Client: What is the target?

Consultant: It is MraZ, a transcriptional regulator from Halalkalibacterium halodurans. The site combines a loop and its flanking strands with a nearby helix.

Client: The binder is an antibody Fv, with each chain numbered sequentially.

Target: MFMGEYRHNVDEKGRMIIPAKFREELGETFVVTRGLDRCLFVYPQVEWKKLEESLKNLPFTKKDARAFTRFFFSGATECELDKQGRVNIASPLREFAQLKKECVVIGVSNRVEIWSKELWEEYFAESEESFSEIAENIVDFDL

Starting design: VH: EVQLQESGAELMKPGASVKISCKATGYKKVLKHMEWIKQRPGHSLEWIGEIKLDTNDEYYNEKVKGKVTFTADASSNTAYMQLSSLTSEDSAVYYCARMNFFSYYWGQGTTLTVSS VL: DIELTQSPATLSVTPGDSVSLSCRASQSVEEDFHWYQQKSHESPRLLIKYADKLASGIPSRFSGSGSGTDFTLSINSVETEDFGVYFCQQLHTDETTFGGGTKLDIK

Modelled complex:
């Protein structure tokens, strides 16, 4: 279970420290892919496999299902932590999430997310202002 | 089981060049990086540098600038280190290693002897 | 470069003795610090990772301690198989460095 918010920089070589609290659960290999916002999603292999199985169950004949599947699989990269606990984030993924230097790393239950500081602060400011509305809309779902 | 298998011992003359190979076996994924370490007889370990196959980047210890060149063949999971203009100071055991946060694999070492 | 200074250079002990090996870094490396054992004509074997964590398959008579600049490898009740050379490594910087080694001899 991933929880919390951490701040780390991505260096000029595309490497970023993964918070120590996340490393054991991420494991020897994990997957980094494009997020649904301008961020990156990071999955342990177990969670990635669950997502893979769910995506395979989407109707192949549906345009939106194909687009969604292409989005996650074509951007996905298997990664490892180096000796210093850093992940090397490929350039296409850094460009997608607009990662330049300052990043925010958050735990979101079954995954980790990597945001640029600027985009995270924009997202958080908007969400904070409308949080009551967001919470009310979620209560209408059976989850 | 992952193993790093290096090429065999080399006996070379001063001024020559040599290319040492390191093949990862038992590894189901494409090799993503390799590090190289030098150990002269009776001395400690000295990091030479590394090659990152996923980004195609090479990083060298400043002390070996111009002496060493890294290459790799991803299709065969093999990394190479070439040493040029050999001198007696290049006589050493050379290790390849794959070190990350969770796992540490070392090759068996390649003994290089440079002798006139 | 971060310089690692190991002491003593050589330590002669009888099987059954307990020993401590020291390694000092020229500047703080936090806990980014490993210990290796190397026997003659063999590649290094990782003993302790990240200052105090026992590597997989290593006997519990080995332990590590320290943080920052001062690190200690302890061997409780030395066995004949423990003789060899011990190296420390810092991995705080991209250019990892190793100590000069401590030779553990039987005597």
């Amino acid at each position: 279970m991933f929880m919390g918010e951490y701040r780390h920089n991505v260096d000029e070589k595309g490497r970023m420290i993964i918070p120590a609290k996340f490393r054991e659960e991420l494991g020897e290999t994990f997957v980094v892919t494009r997020g649904l916002d301008r961020c990156l999603f990071v999955y342990p292999q177990v969670e990635w496999k669950k997502l893979e199985e769910s995506l395979k169950n989407l109707p192949f004949t549906k345009k939106d299902a194909r687009a969604f599947t292409r989005f996650f699989f074509s951007g996905a990269t298997e990664c490892e932590l180096d000796k210093q606990g850093r992940v090397n984030i490929a350039s296409p993924l850094r460009e997608f999430a607009q990662l330049k230097k300052e990043c925010v790393v958050i735990g979101v239950s079954n995954r980790v997310e990597i945001w640029s500081k600027e985009l995270w602060e924009e997202y958080f400011a908007e969400s904070e202002e409308s949080f009551s509305e967001i919470a009310e809309n979620i209560v209408d779902f059976d989850l | 089981e992952v193993q790093l298998q290096e090429s065999g011992a080399e006996l070379m003359k001063p001024g020559a060049s040599v290319k040492i190979s390191c093949k990862a076996t038992g590894y189901k994924k494409v090799l993503k990086h390799m590090e190289w370490i030098k150990q002269r007889p009776g001395h400690s370990l000295e990091w030479i540098g590394e090659i990152k196959l996923d980004t195609n980047d090479e990083y060298y210890n400043e002390k070996v600038k111009g002496k060493v060149t890294f290459t790799a063949d991803a299709s065969s999971n093999t990394a190479y280190m070439q040493l040029s203009s050999l001198t007696s100071e290049d006589s050493a055991v050379y290790y390849c290693a794959r070190m990350n946060f969770f796992s540490y694999y070392w090759g068996q070492g390649t003994t290089l002897t440079v002798s006139s | 470069d971060i310089e690692l200074t190991q002491s003593p250079a050589t330590l002669s002990v009888t099987p059954g003795d307990s020993v401590s090996l020291s390694c000092r870094a020229s500047q703080s490396v936090e806990e980014d610090f490993h210990w290796y054992q190397q026997k003659s004509h063999e590649s290094p074997r990782l003993l302790i990772k990240y200052a105090d964590k026992l590597a997989s398959g290593i006997p519990s008579r080995f332990s590590g301690s320290g943080s920052g600049t001062d690190f200690t490898l302890s061997i409780n009740s030395v066995e004949t198989e423990d003789f060899g050379v011990y190296f420390c490594q810092q991995l705080h910087t991209d250019e990892t460095t190793f100590g000069g080694g401590t030779k553990l001899d039987i005597k």

Consultant: All structures and outcomes here are computed, and no affinity is measured. Each variant is compared with the working design, the best so far.

Client: Heavy-chain Lys29 bonds to target Thr29 and Glu78. Heavy-chain Phe101, in CDR-H3, rests against Arg23, Leu81 and Gly85, with backbone hydrogen bonds to Leu81 and Asp82. What does K29N/F101I do to binding?

Consultant: Predicted binding becomes much weaker. No reliable pose emerges, and the loss cannot be assigned to either swap.

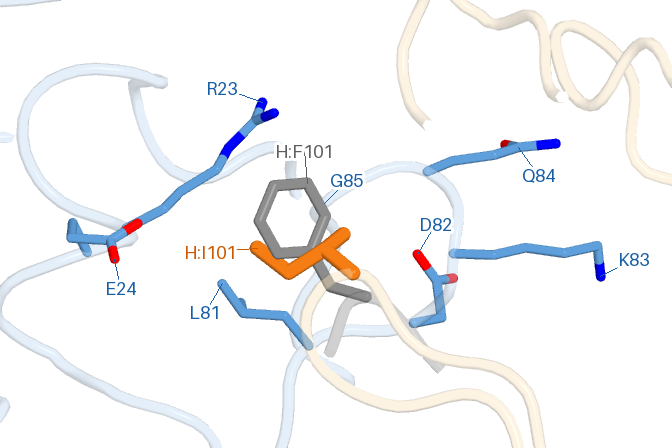
Heavy-chain F101I near target Arg23, Leu81 and Gly85, with the old side chain gray, the new one orange and target residues blue. Each close-up shows one of several predicted models, with close polar atoms joined by dashes; some don't hold up in repeat predictions, and the text doesn't count them.

Client: What's the verdict on heavy-chain F101L alone, replacing that same ring?

Consultant: Strongly unfavorable, by prediction. Leucine keeps the backbone bonds and touches Arg23 and Leu81, but misses Gly85. A flat ring probably fits here better than a branched side chain.

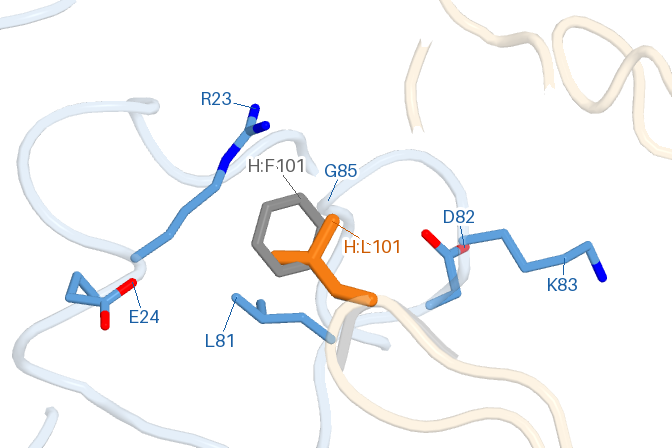
Heavy-chain F101L near target Arg23, Leu81 and Gly85.

Client: Heavy-chain K29T removes the lysine that pairs with Glu78, and light-chain T93L changes a residue with a backbone bond to Gln84. Does this variant retain less affinity?

Consultant: No, it is predicted to retain about the same, and is not adopted. The new residues only graze Glu78 and Gln84, and heavy-chain Tyr27 loses its bond to Glu80. Those polar contacts appear dispensable.

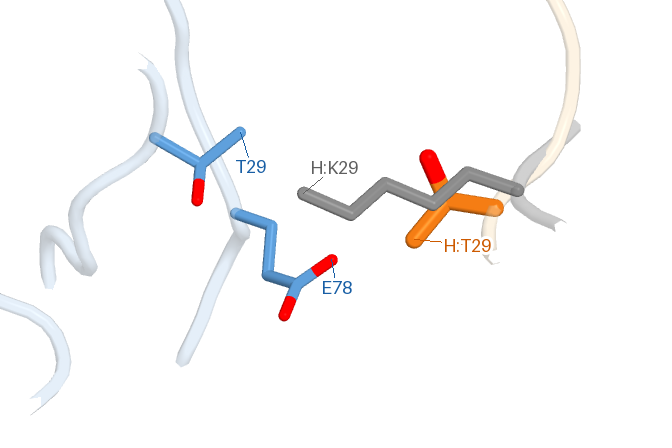
Heavy-chain K29T near target Thr29 and Glu78.

Client: Light-chain Leu91 lies against target Lys83 and makes a backbone bond to Gln84. What follows from L91W?

Consultant: Modelled binding weakens. Tryptophan keeps both contacts and heavy-chain Glu50 gains a salt bridge to Lys83, but light-chain His92 loses its backbone bond to Gln84. The bulk may displace the CDR-L3 loop.

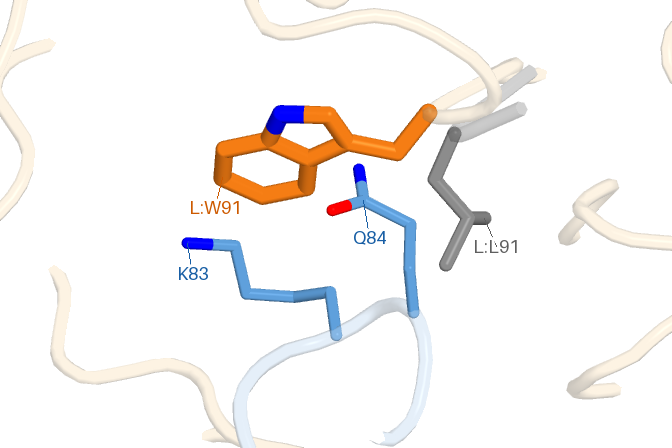
Light-chain L91W beside target Lys83 and Gln84.

Client: How is heavy-chain F101K judged, with lysine replacing the ring against Arg23 and Leu81?

Consultant: As strongly unfavorable, with far weaker predicted binding and no dependable pose. A flexible positive side chain probably suits neither Arg23's charge nor nonpolar Leu81.

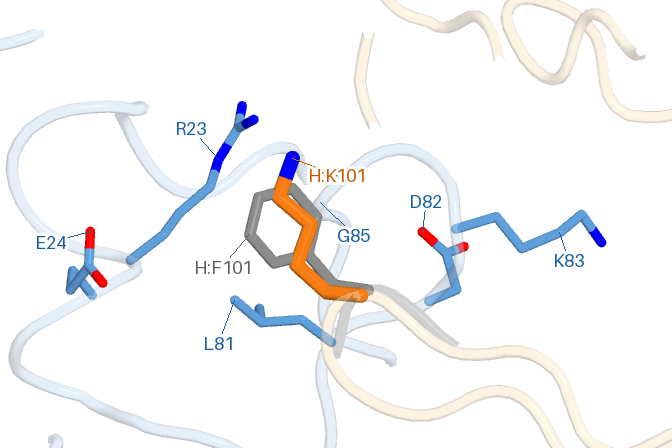
Heavy-chain F101K near target Arg23, Leu81 and Gly85.

Client: Heavy-chain Glu35 forms a salt bridge with Lys83. Does E35A leave less affinity?

Consultant: Yes, the prediction is for less. Alanine makes no lasting contact, heavy-chain Met99 leaves Lys83, and light-chain Leu91 loses its bond to Gln84. Heavy-chain Glu50 pairs with Lys83 instead, but Glu35 seems better placed to hold it.

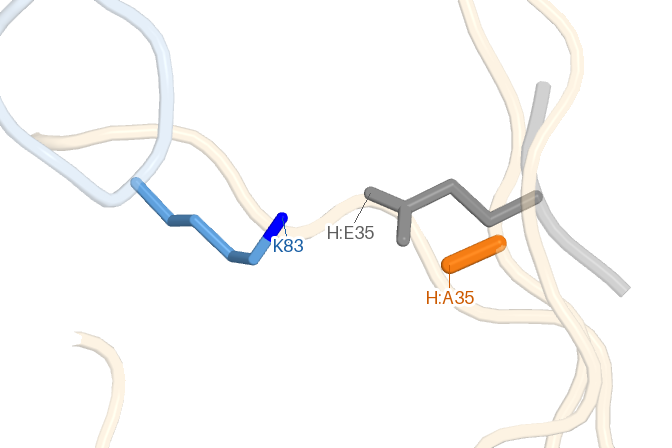
Heavy-chain E35A near target Lys83.

Client: Heavy-chain Asp54 has no stable target contact, while light-chain Leu91 meets Lys83 and Gln84. What is the consequence of heavy-chain D54H with light-chain L91S?

Consultant: Binding is expected to weaken. Histidine brushes Asn88, and serine still touches Lys83 but loses the Gln84 bond. Serine may be too small to seat the loop, although either swap could be responsible.

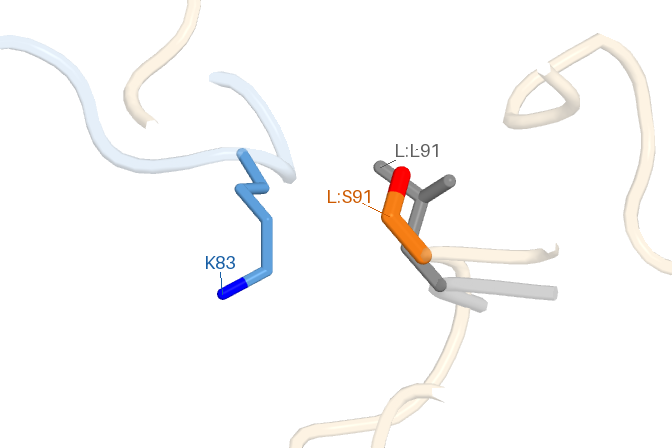
Light-chain L91S beside target Lys83.

Client: Heavy-chain Met99 sits against Lys83, and light-chain Asp32 has no regular partner. What's the verdict on heavy-chain M99E with light-chain D32Y?

Consultant: Favorable: predicted binding is stronger, and this becomes the working design. Glu99 stays against Lys83 and Tyr32 settles onto Gln84, though light-chain Thr93 loses its backbone bond there. Added negative charge near the lysine could help, despite no modelled salt bridge, and so could the new ring contact. Their shares are unknown.

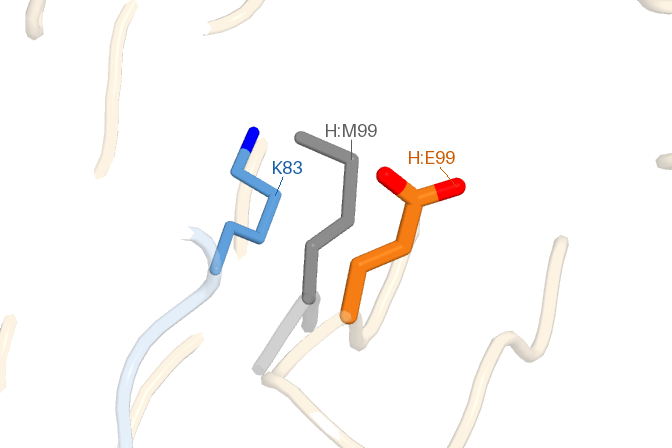
Heavy-chain M99E beside target Lys83.

Client: Heavy-chain Asn100 hydrogen-bonds to Glu80. Does N100Y hold less affinity than the working design?

Consultant: Yes, far less is predicted, and no convincing pose is found. There is probably too little room for a ring so close to the target loop.

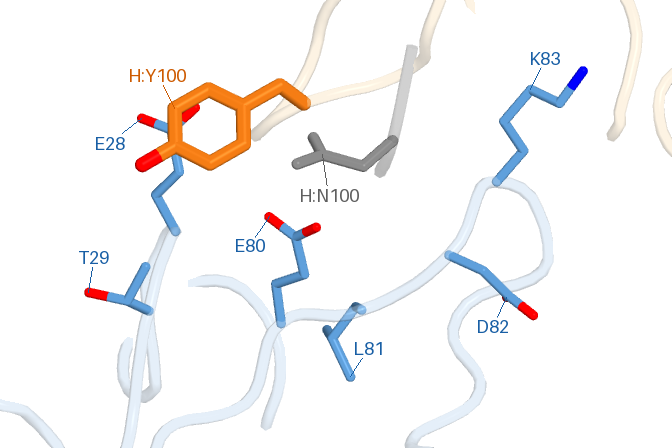
Heavy-chain N100Y laid onto the earlier design's pose, near target Glu80, Leu81, Asp82 and Lys83.

Client: Light-chain His92 has a backbone bond to Gln84. What effect does H92Y have?

Consultant: Essentially none on computed binding, so histidine stays. Tyrosine keeps the bond, as one might expect when a contact uses the backbone.

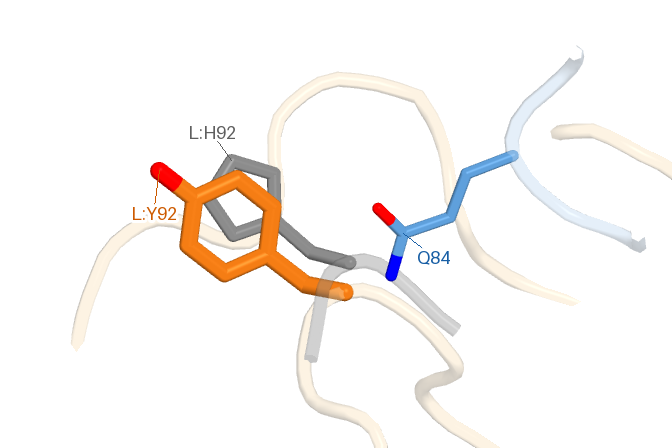
Light-chain H92Y beside target Gln84.

Client: Heavy-chain Asn100 bonds to Glu80, and heavy-chain Phe102 covers Glu24, Gly27 and Glu28. Where does N100I/F102L come out?

Consultant: Very unfavorably: predicted binding is much weaker, with no trustworthy pose. Losing a polar group at 100 or a broad ring at 102 could each explain it.

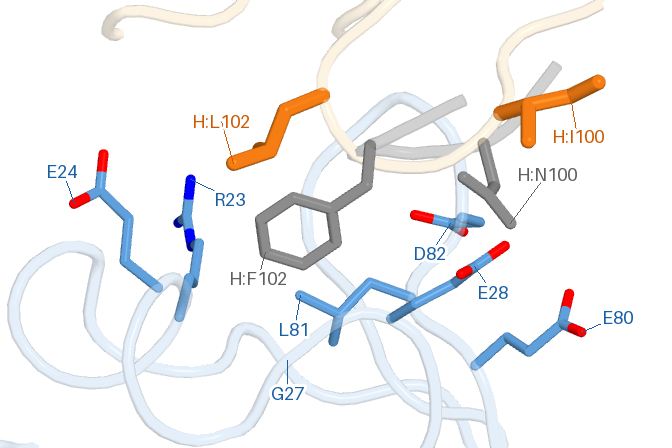
Heavy-chain N100I/F102L near target Arg23, Glu24, Gly27, Glu28 and Glu80.

Client: Heavy-chain F101Y/F102Y adds hydroxyls to the rings lying against Leu81 and Glu24, respectively. Is less affinity retained?

Consultant: No, about the same is predicted, and the working design stands. Tyr101 preserves the old contacts. Tyr102 stays against Gly27 and Glu28 and hydrogen-bonds to the backbone of Arg23 and Glu24, while heavy-chain Ser103 loses its bond to Glu28. Gains and losses may cancel.

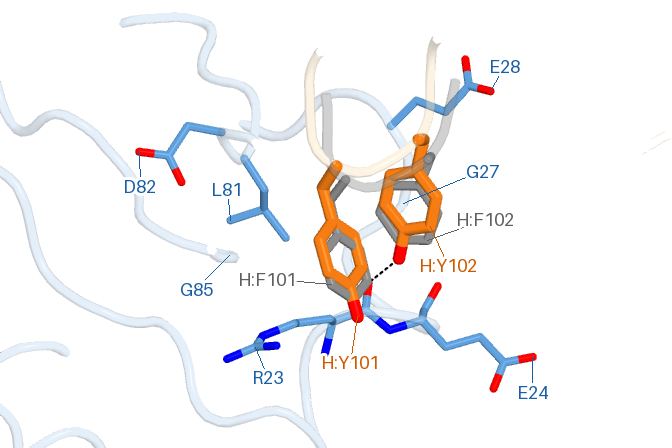
Heavy-chain F101Y/F102Y near target Arg23, Glu24, Gly27, Glu28 and Leu81.

Client: Heavy-chain Lys29 pairs with Glu78, and Phe101 still contacts Arg23, Leu81, Asp82 and Gly85. What does K29V/F101V do?

Consultant: Predicted binding becomes weaker. Val29 makes no persistent contact, and Val101 touches only Leu81, without the backbone bonds. Heavy-chain Lys32 and Asn100 lose hydrogen bonds to Glu78 and Glu80, though heavy-chain His33 gains one to Glu80. Given the earlier swaps, the missing ring is the likelier cause.

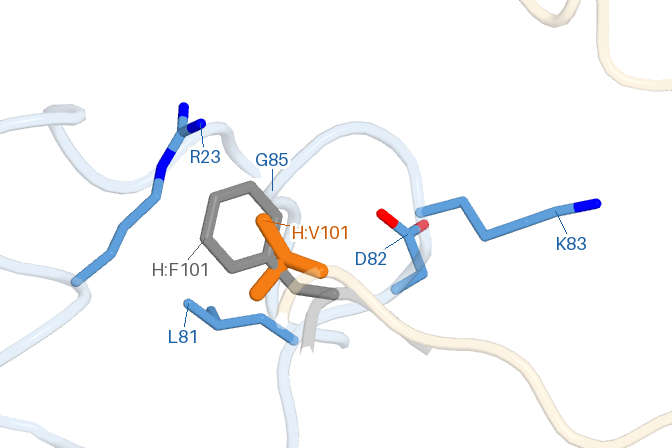
Heavy-chain F101V near target Arg23, Leu81, Asp82 and Gly85.

Client: What's the verdict on heavy-chain N100T, at the asparagine bonded to Glu80?

Consultant: Favorable, with stronger predicted binding, so it joins the working design. Threonine only skims Glu80 through Lys83, the hydrogen bond is gone, and heavy-chain Phe101 loses touch with Gly85. These contacts don't explain the gain. Perhaps a compact polar residue fits best, and the Gly85 contact is evidently not essential.

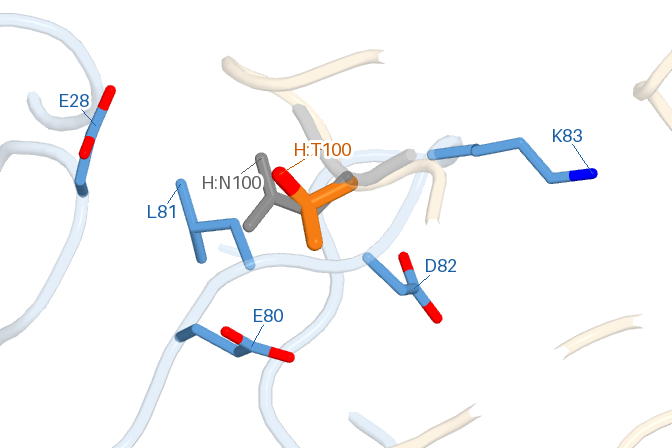
Heavy-chain N100T near target Glu80, Leu81, Asp82 and Lys83.

Client: Heavy-chain Phe101 now meets Arg23, Leu81 and Asp82, while heavy-chain Tyr104 has no consistent target contact. Does F101Y/Y104N retain less affinity?

Consultant: No, it is predicted to hold more, and both swaps are kept. Tyr101 restores the Gly85 contact and keeps the backbone bonds. Asn104 has no steady partner either, and heavy-chain Lys52 comes close to Arg15, a like charge. Tyrosine may fit more fully, or Asn104 may influence the loop's shape, but neither swap is tested alone.

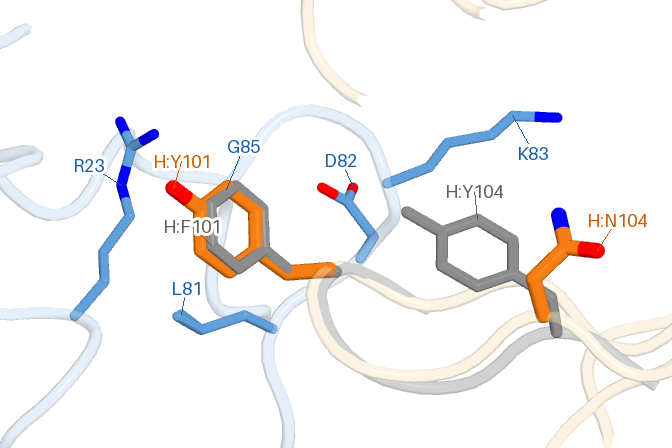
Heavy-chain F101Y/Y104N, with target Arg23, Leu81, Asp82 and Gly85.

Client: Which design is best overall?

Consultant: That one, carrying heavy-chain M99E/N100T/F101Y/Y104N and light-chain D32Y. Its interface is modelled with confidence, and its predicted binding is far stronger than at the start.

Final design: VH: EVQLQESGAELMKPGASVKISCKATGYKKVLKHMEWIKQRPGHSLEWIGEIKLDTNDEYYNEKVKGKVTFTADASSNTAYMQLSSLTSEDSAVYYCARETYFSNYWGQGTTLTVSS VL: DIELTQSPATLSVTPGDSVSLSCRASQSVEEYFHWYQQKSHESPRLLIKYADKLASGIPSRFSGSGSGTDFTLSINSVETEDFGVYFCQQLHTDETTFGGGTKLDIK

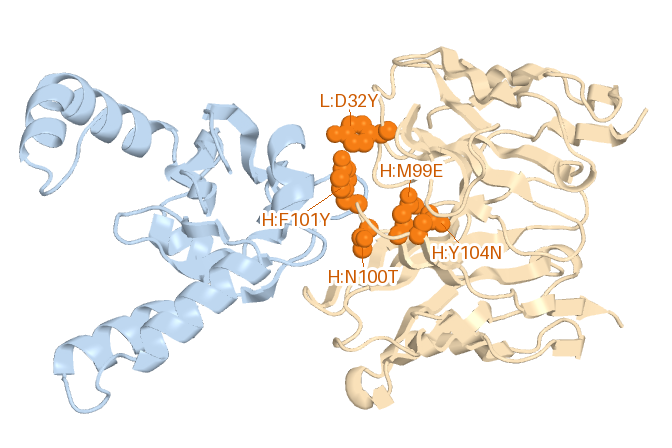
The final complex, with the target pale blue, the binder pale orange and side chains that differ from the start as orange spheres.

Client: What does this target want from a binder?

Consultant: The predictions favor a close fit around the target's Glu80 to Gly85 stretch. Heavy-chain 101 needs an aromatic ring, phenylalanine or tyrosine, against Arg23 and Leu81, with backbone bonds to Leu81 and Asp82. Heavy-chain 102 also seems to suit a ring, and heavy-chain 100 does best with small, polar threonine.

Target Lys83 is best served by heavy-chain Glu35 and a medium-sized leucine at light-chain 91. Heavy-chain Glu99 beside Lys83 and light-chain Tyr32 on Gln84 are favored as a pair. Light-chain 92 and 93 bond through the backbone and appear more tolerant. Salt bridges from heavy-chain Arg98 to Glu80 and light-chain Asp94 to Arg15 and Arg86 are present but untested.

The predictions argue against aliphatic or positive side chains at heavy-chain 101, a ring at heavy-chain 100, tryptophan at light-chain 91, and removing the charge of heavy-chain Glu35.